Side-Chain Swaps in a Minibinder Against Nuclear Transport Factor 2

An isoleucine on a β-strand lay at the heart of the site, with small nonpolar residues on one side and polar and charged ones on the other. It belonged to nuclear transport factor 2 from Leptospira vanthielii, possibly represented here by a single domain, and it faced an 83-residue helical minibinder. Every structure and every effect on binding described below was inferred by computation, and none was observed in an experiment.

Target sequence: MKIPKIAETLIQASNERDVEMYLSCFTQNAIYADIGEKETVVGKKAIEKNFREMKYEVHTEPTHIEETSDKITMKVKATGNFKGSPLHFEYQIKLQSGLIQDLKIDLI

Starting binder sequence: MSKLEELFEELMKELKKEFKKEFEKVDDPEELINEMAGKFFDQVFDEVNTPRQYEQVFSLARRAIKRFEELVEELEKEKEKKQ

Computed backbone of the complex, before any changes:
Amino acid sequence: MKIPKIAETLIQASNERDVEMYLSCFTQNAIYADIGEKETVVGKKAIEKNFREMKYEVHTEPTHIEETSDKITMKVKATGNFKGSPLHFEYQIKLQSGLIQDLKIDLI
Amino acid sequence: MSKLEELFEELMKELKKEFKKEFEKVDDPEELINEMAGKFFDQVFDEVNTPRQYEQVFSLARRAIKRFEELVEELEKEKEKKQ
């Protein structure tokens, strides 16, 4: 499966808990929304806080990807020590200048 | 005009008032922009029920950020004139 570089970096950074690599994927005022948790944040500082406050051990692997002009739709399997593992999510990514401007995560 | 756009305009009026009040207290206007956009997003999120409404809310949040950026430019010009 061929994965766009930005999506590959995002997944790698998340799995390795590499905060600098993770934040490098986003624009300064990126919008992040987790629909199932009803969590929304704006900006790198809020995204960093959200990333650092993760309370579960989670491994994420892509299972399907579709790429259009400036959007990436990526389905992932998340395995970890949370209730109901594994869960499947859909990431909808909108890019600006090669960086993530909007990230929406929804439970499938 | 859709209900989400009406809510956007109402919230923007109130958030701009809060923005102006807080602008004099903050060192980093960009952080204030993100904070206000986040408050907007939180308040409208409960109104979203369809995939198209999610797209609208992301678009509206982006519009809110742009309006706050424009407001910062206006406030900085006014501050310089008074000094």
């Amino acid at each position: 499966m061929k994965i766009p570089k930005i999506a590959e970096t995002l997944i790698q950074a998340s799995n390795e808990r590499d905060v600098e690599m993770y934040l490098s994927c986003f624009t300064q005022n990126a919008i992040y929304a987790d629909i199932g948790e009803k969590e929304t944040v704006v900006g790198k500082k809020a995204i960093e806080k959200n990333f650092r406050e993760m309370k579960y051990e989670v491994h994420t692997e892509p299972t399907h990807i579709e790429e259009t002009s400036d959007k990436i739709t990526m389905k992932v399997k998340a395995t970890g020590n949370f209730k109901g593992s594994p869960l499947h999510f859909e990431y909808q990514i909108k890019l600006q200048s090669g960086l993530i401007q909007d990230l929406k995560i929804d439970l499938i | 005009m859709s209900k989400l756009e009406e809510l956007f305009e109402e919230l923007m009026k109130e958030l701009k008032k809060e923005f102006k009040k807080e602008f004099e207290k903050v060192d980093d206007p960009e952080e204030l922009i993100n904070e206000m956009a986040g408050k907007f997003f939180d308040q409208v999120f409960d109104e979203v029920n369809t995939p198209r409404q999610y797209e609208q809310v992301f678009s509206l949040a982006r519009r809110a950020i742009k309006r706050f950026e424009e407001l910062v430019e206006e406030l900085e010009k006014e501050k310089e004139k008074k000094q």

That isoleucine, target I31, touched F41 on the binder's second helix and F58, R62 and I65 on its third. The second helix also ran past target T40, V42 and K45, while the third reached target D102 and K104. Each variant was made from the working design, the best sequence up to that point, and was compared with it.

1. The swap R62→K, on the binder's third helix, was computed to be strongly unfavorable. The arginine had rested against target I31 and Q101, hydrogen-bonded to the backbones of N29 and Q101 and to the N29 side chain, and formed a salt bridge with D102. With lysine, the binder could not be placed reliably on the target. Lysine keeps the charge but lacks the broad guanidinium group, which suggests that positive charge alone was not enough here. The starting sequence remained the working design.

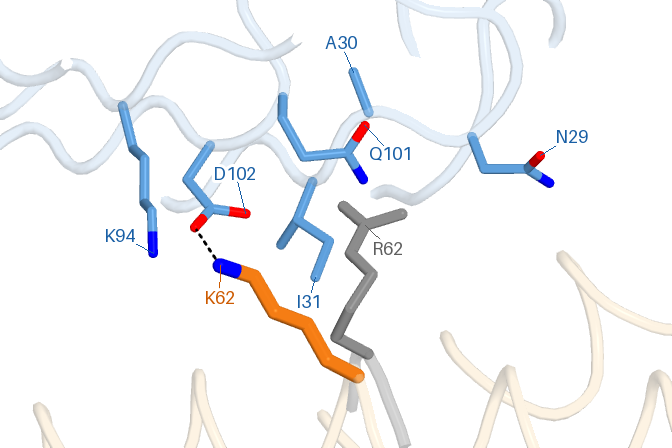
R62→K near target N29, I31, Q101 and D102, with the old side chain in gray, the new one in orange and target residues in blue. Only one of the repeated predictions is pictured each time, with dashes for its possible hydrogen bonds; the discussion ignores those that don't recur across predictions.

2. Predicted affinity fell steeply with N34→V on the second helix. The asparagine had lain against target N29, V42 and G43, and the variant had no dependable binding geometry. Valine is nonpolar and branches close to the backbone, so it may have suited neither the helix nor this partly polar edge of the site. The swap was dropped.

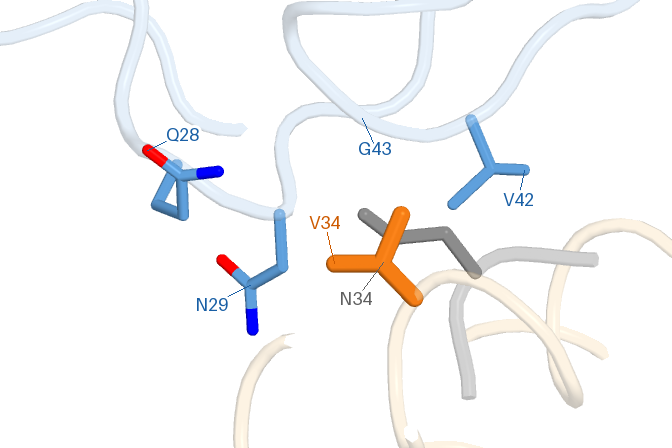
N34→V beside target Q28, N29, V42 and G43.

3. A variant combining A37→S and E55→N underperformed badly in silico and was set aside. Binder A37, on the second helix, had touched target V42, whereas E55, on the third, had only grazed target K71. No trustworthy complex emerged. A hydroxyl next to a valine could be costly, and both new residues favor helices less than those they replaced, but neither swap could be singled out.

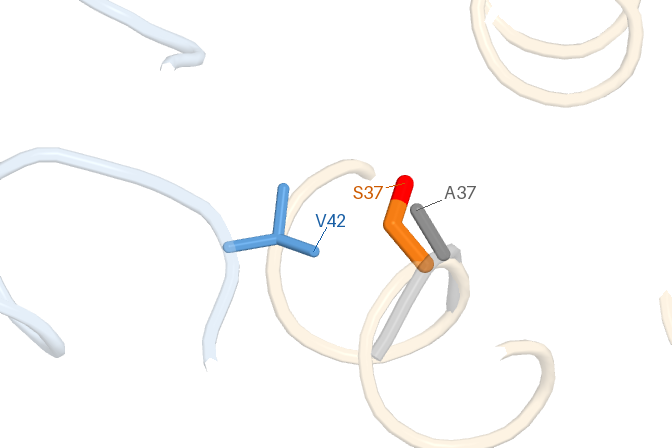
A37→S near target V42, with the variant overlaid on the earlier design's pose.

4. F45→E, on the second helix, left predicted affinity about level. The phenylalanine had covered target I35, K38 and T40, while the glutamate merely brushed K38. Binder F41 also lost its contact with target A33, and the hydrogen bonds from binder D42 to target T40 and from binder R62 to the target N29 side chain disappeared. A new salt bridge between binder E55 and target K104 may have compensated. The ring thus seemed dispensable in this setting, though the working design kept it.

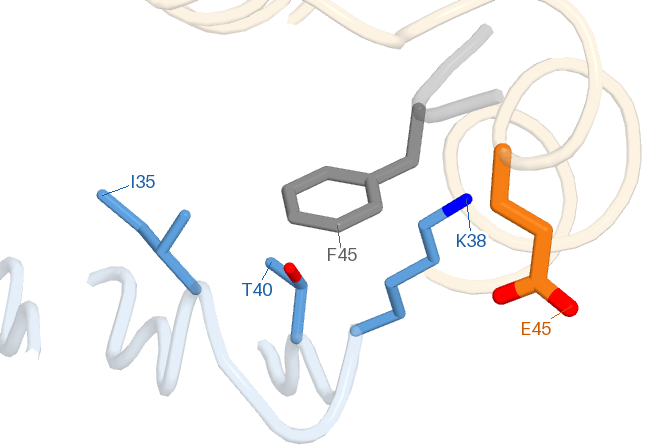
F45→E beside target I35, K38 and T40.

5. The charge reversal E70→K, on the third helix, was computed to be essentially neutral. Neither side chain made a lasting contact with the target, and both glutamate and lysine sit comfortably on an exposed helix. The swap was not carried forward.

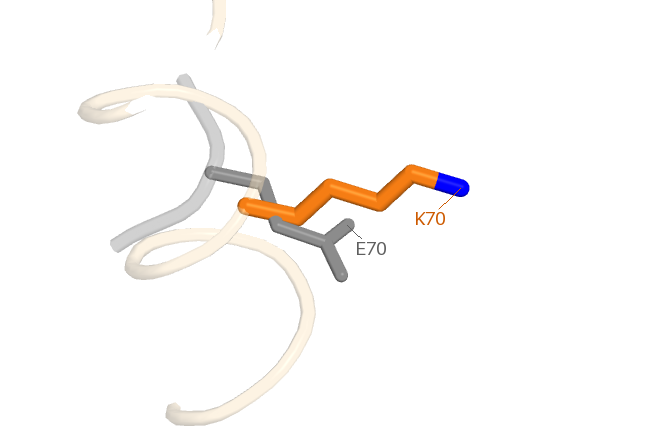
E70→K, with no target residue close enough to be drawn.

6. Together, E55→K and R62→N on the third helix were far inferior by the score. They replaced a glutamate that only skimmed target K71 and an arginine engaged with target N29, I31, Q101 and D102. The resulting complex was too uncertain for its contacts to be read, so the loss could not be assigned to either swap. Both were discarded.

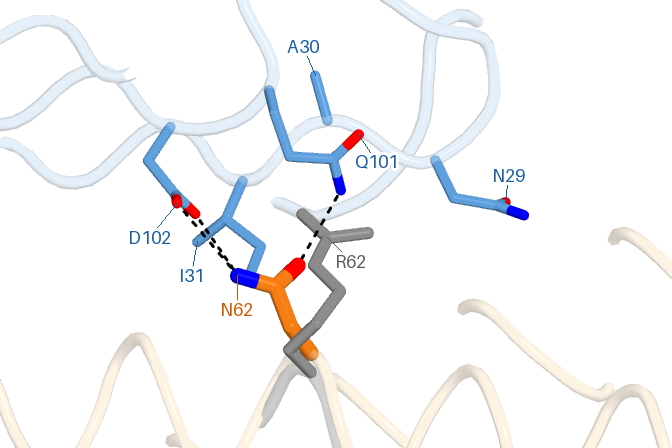
R62→N near target N29, I31, Q101 and D102.

7. With D46→K on the second helix, predicted affinity rose. Neither the aspartate nor the lysine held a steady contact with the target, although the neighboring binder F45 now also reached target A33. The contacts explained little beyond that. Lysine favors a helix more than aspartate does, so it may have steadied this part of the binder. The variant became the working design.

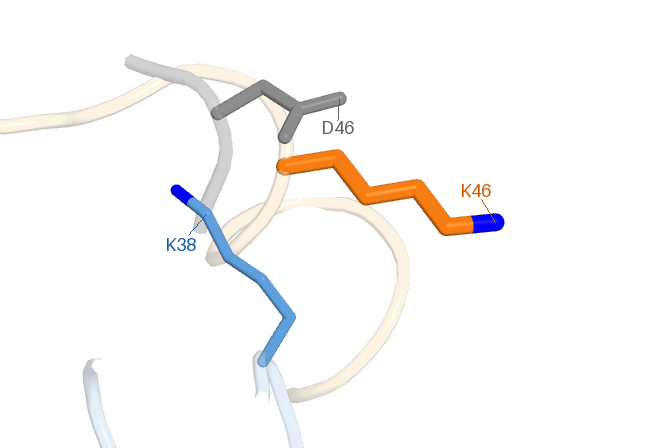
D46→K, with target K38 nearby.

8. The variant F58→M underperformed by a wide margin in silico. From the third helix, the phenylalanine had spanned target I31, A33, D102, L103 and K104, and methionine retained only I31 and D102. Binder F41 and F45 both lost touch with target A33, and binder D42 lost its hydrogen bond to target T40. A flexible chain probably could not cover the strands as a flat ring did, and the second helix seemed to loosen with it. F58 stayed.

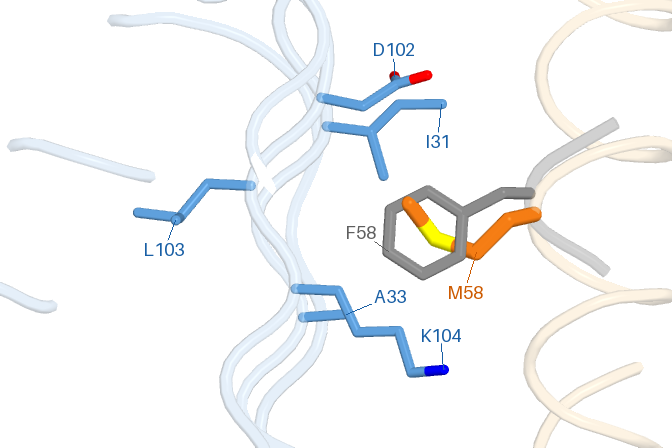
F58→M against target I31, A33, D102, L103 and K104.

9. Pairing G38→M with F45→T on the second helix was computed to be highly unfavorable. The glycine had scarcely met target V42, whereas methionine lay against target V41, V42 and A46. Threonine kept none of the phenylalanine's contacts with target A33, I35, K38 and T40. Binder N34 also lost its hydrogen bond to the target Q28 backbone and its contact with N29, and binder F41 left target A33. Added bulk at position 38 may have displaced the helix, but the two effects could not be separated. Neither swap was kept.

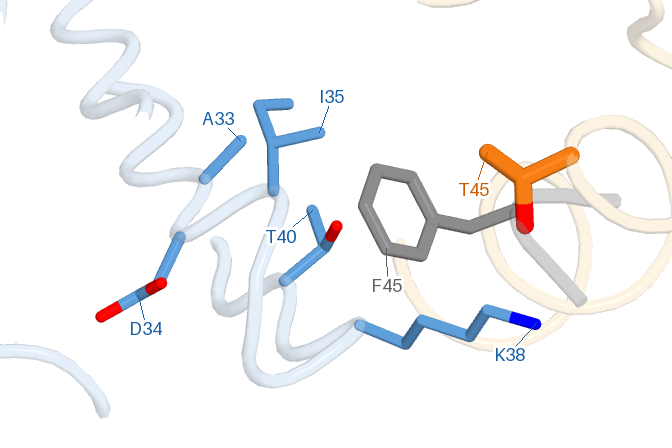
F45→T beside target A33, I35, K38 and T40.

10. F41→Y, also on the second helix, sent predicted affinity sharply down. The phenylalanine had nestled among target I31, A33, T40 and V42, and the tyrosine variant found no convincing position on the target. The two residues differ by a single hydroxyl, which this largely nonpolar patch presumably had no room for or could not hydrogen-bond. The working design retained F41.

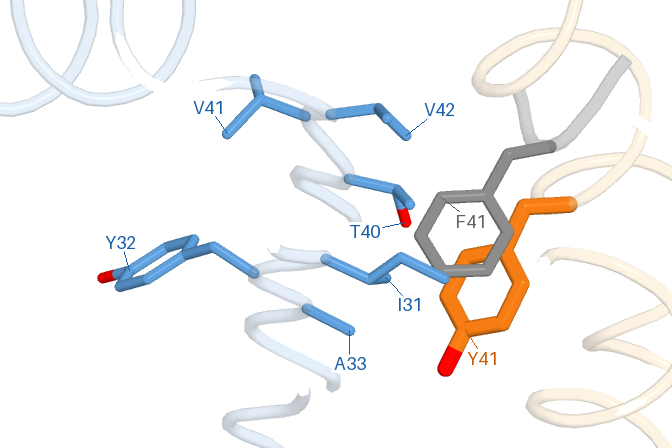
F41→Y among target I31, A33, T40 and V42.

11. The second-helix swaps E31→A and F45→L gave a variant that was much inferior by the score. Binder E31 had hydrogen-bonded to target Q28 and leaned on target K45, while binder F45 had covered target A33, I35, K38 and T40. The new pose was unreliable. Trimming contacts at both ends of the helix's binding face may have been too much, though the share of each swap was unknown. The pair was rejected.

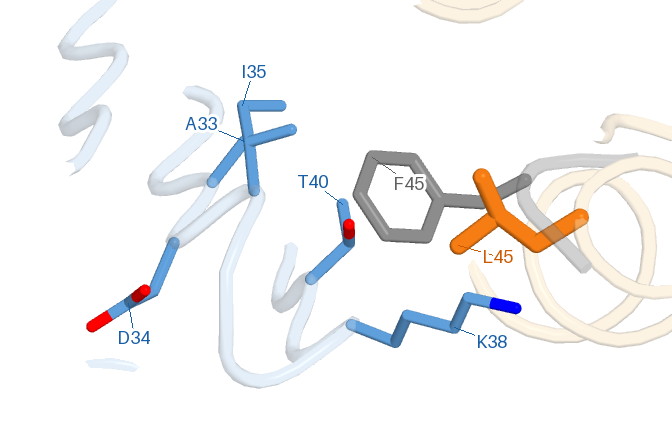
F45→L near target A33, I35, K38 and T40.

12. R62→E, a charge reversal on the third helix, strongly outperformed the working design in silico. The glutamate gave up the arginine's hydrogen bonds to target N29 and Q101 and its salt bridge with D102. It still touched target I31 and made a new salt bridge with target K94, despite lying near the like charge of D102. Binder A61 settled against target I31 and binder Y54 against target K104, while binder F45 left target K38. The shorter side chain may have let the helix sit closer while finding a partner of its own. This variant, carrying K46 and E62, became the working design.

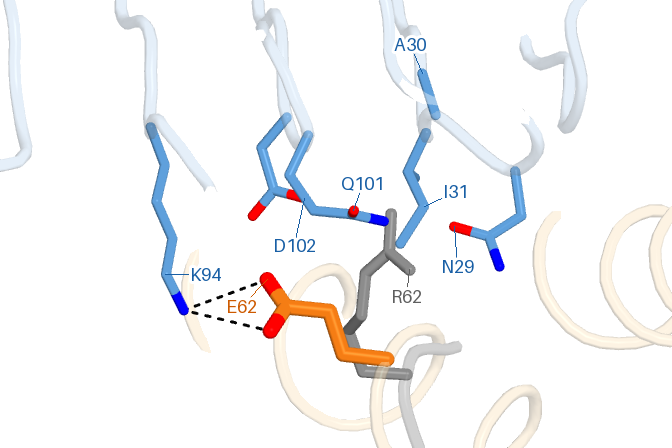
R62→E near target N29, I31, K94, Q101 and D102.

13. Predicted affinity dropped heavily when E30→V was joined with F45→L on the second helix. Binder E30 had made only glancing contact with target Q28 and N29, and valine made none that lasted. Leucine kept target T40 but lost the phenylalanine's reach to A33 and I35, and binder F41 slipped off target V42. Thinner packing was a plausible cause, but glutamate had been tolerated at position 45 and leucine was never tested alone, so the valine could also have been responsible. Both swaps were dropped.

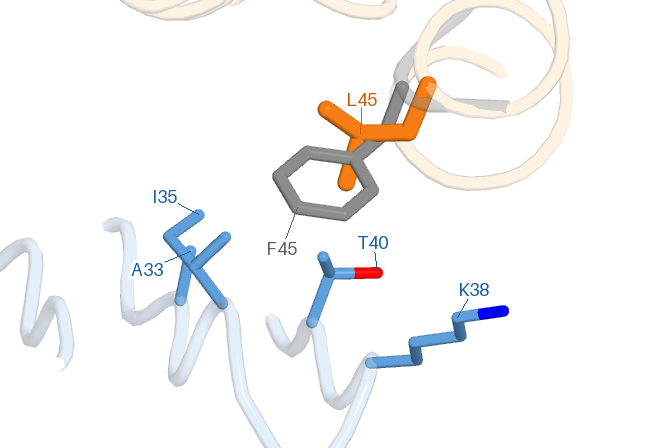
F45→L beside target A33, I35, K38 and T40.

14. The third-helix pair E62→N and I65→L performed about as well as the working design in silico. Asparagine stayed against target I31 and traded the salt bridge with K94 for hydrogen bonds to Q101 and D102, also removing the like-charge pairing. Leucine touched target N29 and I31 just as isoleucine had, and binder F45 regained target K38. The salt bridge therefore appeared replaceable in this setting, unlike anything suggested by variant 6, where asparagine had come with a different companion swap. The working design was unchanged.

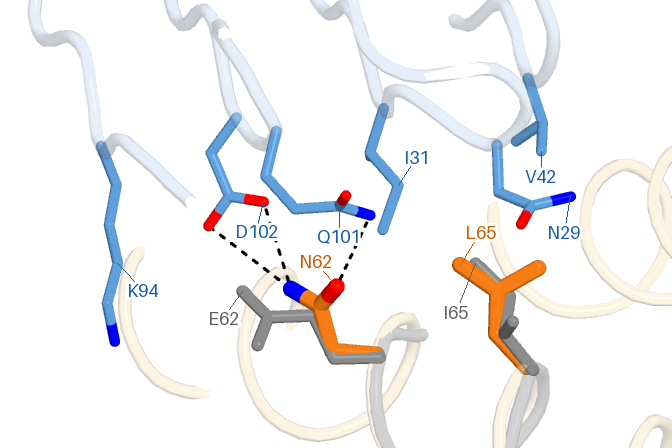
E62→N and I65→L near target N29, I31, K94, Q101 and D102.

15. On its own, E62→S was computed to be very unfavorable. Serine made only faint contact with target I31 and D102, and the salt bridge with K94 was gone. Binder Y54 lost target K104, although binder F45 picked up target K38. Serine was probably too short either to cover I31 or to reach a polar partner, both of which glutamate and, in variant 14, asparagine had managed. E62 was retained.

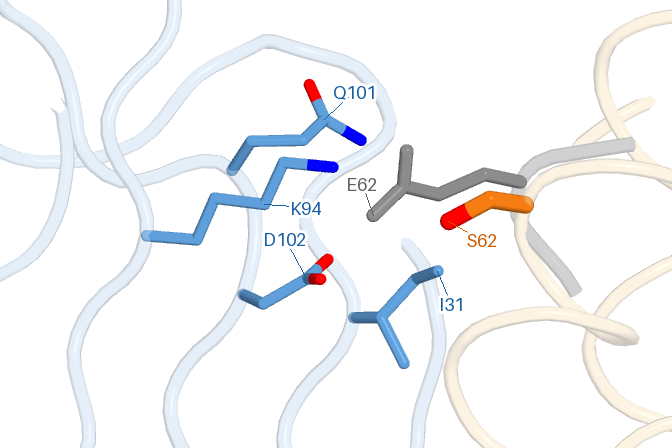
E62→S near target I31, K94, Q101 and D102.

16. F58→I, on the third helix, proved far inferior by the score. Of the ring's contacts with target I31, A33, D102, L103 and K104, isoleucine preserved only the one with D102. Binder A61 and E62 came away from target I31, and binder F45 from target A33. As with methionine, being hydrophobic was not sufficient, which pointed to the ring's size and flatness as the useful features. The swap was discarded.

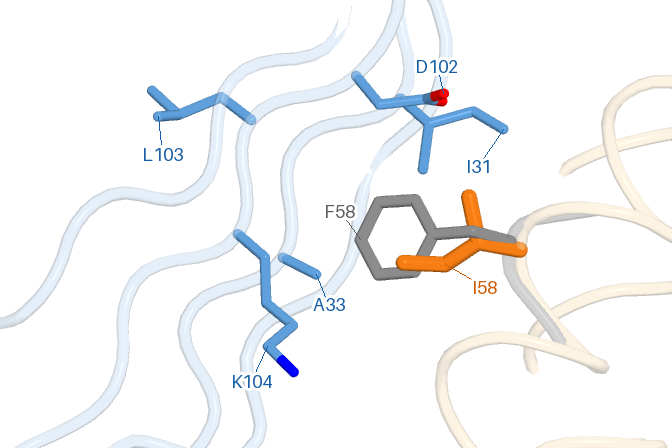
F58→I against target I31, A33, D102, L103 and K104.

17. Combining E55→V with F58→M on the third helix lowered predicted affinity greatly. Binder E55 had been just within reach of target Q92, while F58 had made its broad contact from target I31 across to K104. The variant yielded no credible docked arrangement. Methionine alone had already fared poorly in variant 8, so it was the likelier cause, and the valine evidently did not rescue it. Neither swap was adopted.

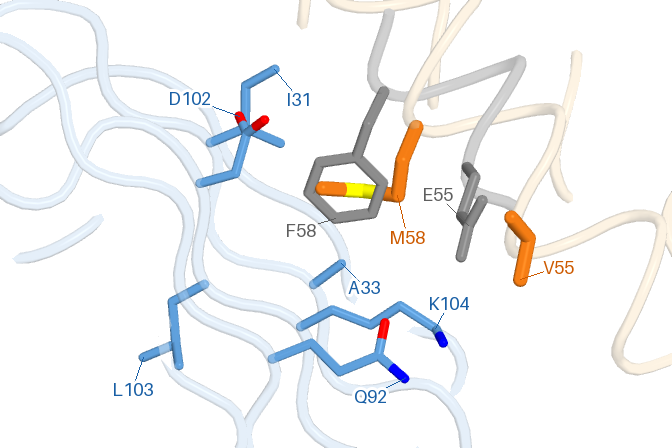
F58→M and E55→V near target I31, A33, Q92, D102 and K104.

18. N34→D on the second helix, together with V48→A in the following loop, was computed to be favorable. The asparagine had hydrogen-bonded to the target Q28 backbone and touched N29, V42 and G43, whereas aspartate touched only G43. Position 48 had no steady target contact with either residue. Binder E31 turned its contact with target K45 into a salt bridge, and binder F45 regained target K38. Aspartate, unlike valine, preserves asparagine's shape and polarity, and its charge may suit the nearby target K44 and K45. The gain could not be credited to either swap alone, and both entered the working design.

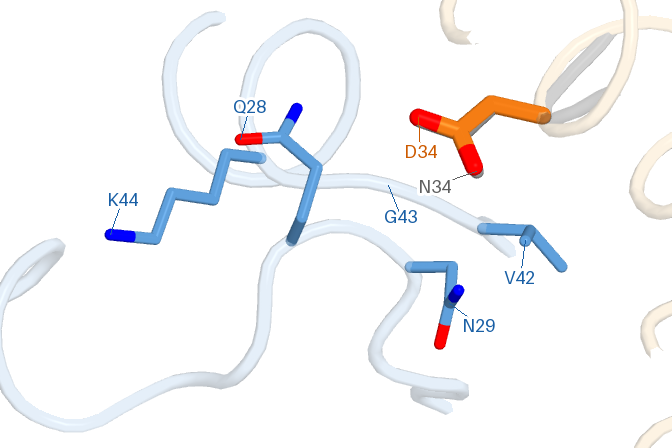
N34→D near target Q28, N29, V42, G43 and K44.

19. Predicted affinity hardly moved with Y54→F on the third helix. Both rings lay against target I35 and K104, suggesting that the ring made the contact and the hydroxyl added little. The working design kept its tyrosine.

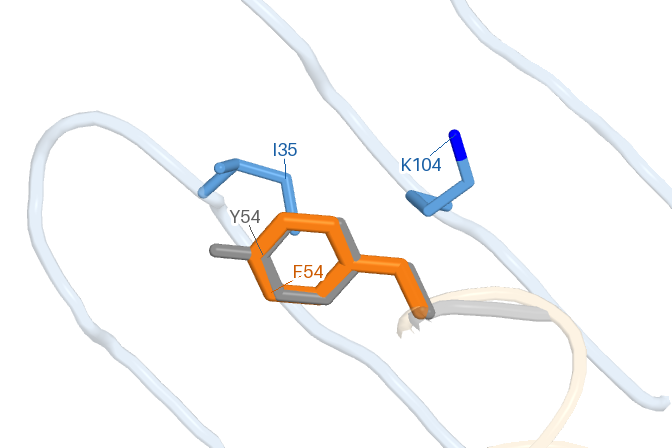
Y54→F against target I35 and K104.

The best design overall was variant 18, which carried N34→D, D46→K, V48→A and R62→E. It far outperformed the starting binder in silico, and its interface was modelled with confidence.

Final binder sequence: MSKLEELFEELMKELKKEFKKEFEKVDDPEELIDEMAGKFFDQVFKEANTPRQYEQVFSLAERAIKRFEELVEELEKEKEKKQ

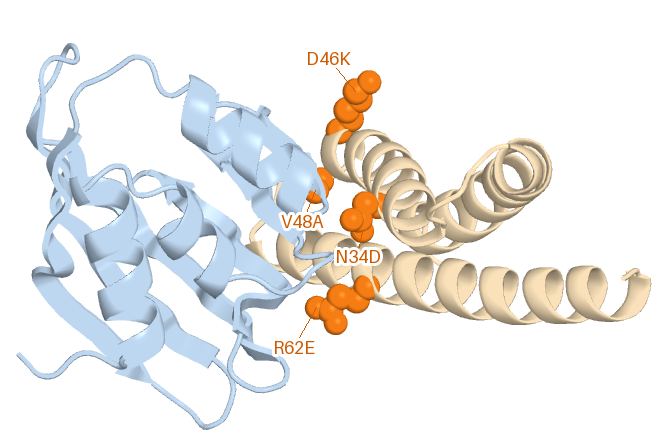
The whole final complex, with the target in pale blue, the binder in pale orange and the side chains that differ from the start as orange spheres.

Against this target, the predictions favored a nonpolar core over target I31 and A33, carried by phenylalanines at binder positions 41 and 58. Tyrosine at 41 and methionine or isoleucine at 58 were all heavily penalized. Binder A61 and I65 completed the cover of target I31, with leucine apparently acceptable at 65, and either tyrosine or phenylalanine served at 54, against target I35 and K104. Binder F45 extended the core toward target K38 and T40. Glutamate was tolerated there, whereas leucine and threonine appeared only in double swaps that fared badly.

At binder position 62, the predictions favored a medium-sized polar side chain that could touch target I31 and reach a partner: glutamate for target K94 or, alongside L65, asparagine for target Q101 and D102. Arginine did much less well than glutamate, and lysine and serine were choices to avoid. Around the rim, the preferred design paired binder E31 with target K45 and binder D42 with target T40, and it held a small polar residue at 34, where valine was strongly disfavored. Just outside the contact surface, it carried lysine at 46 and alanine at 48, the latter tested only together with D34.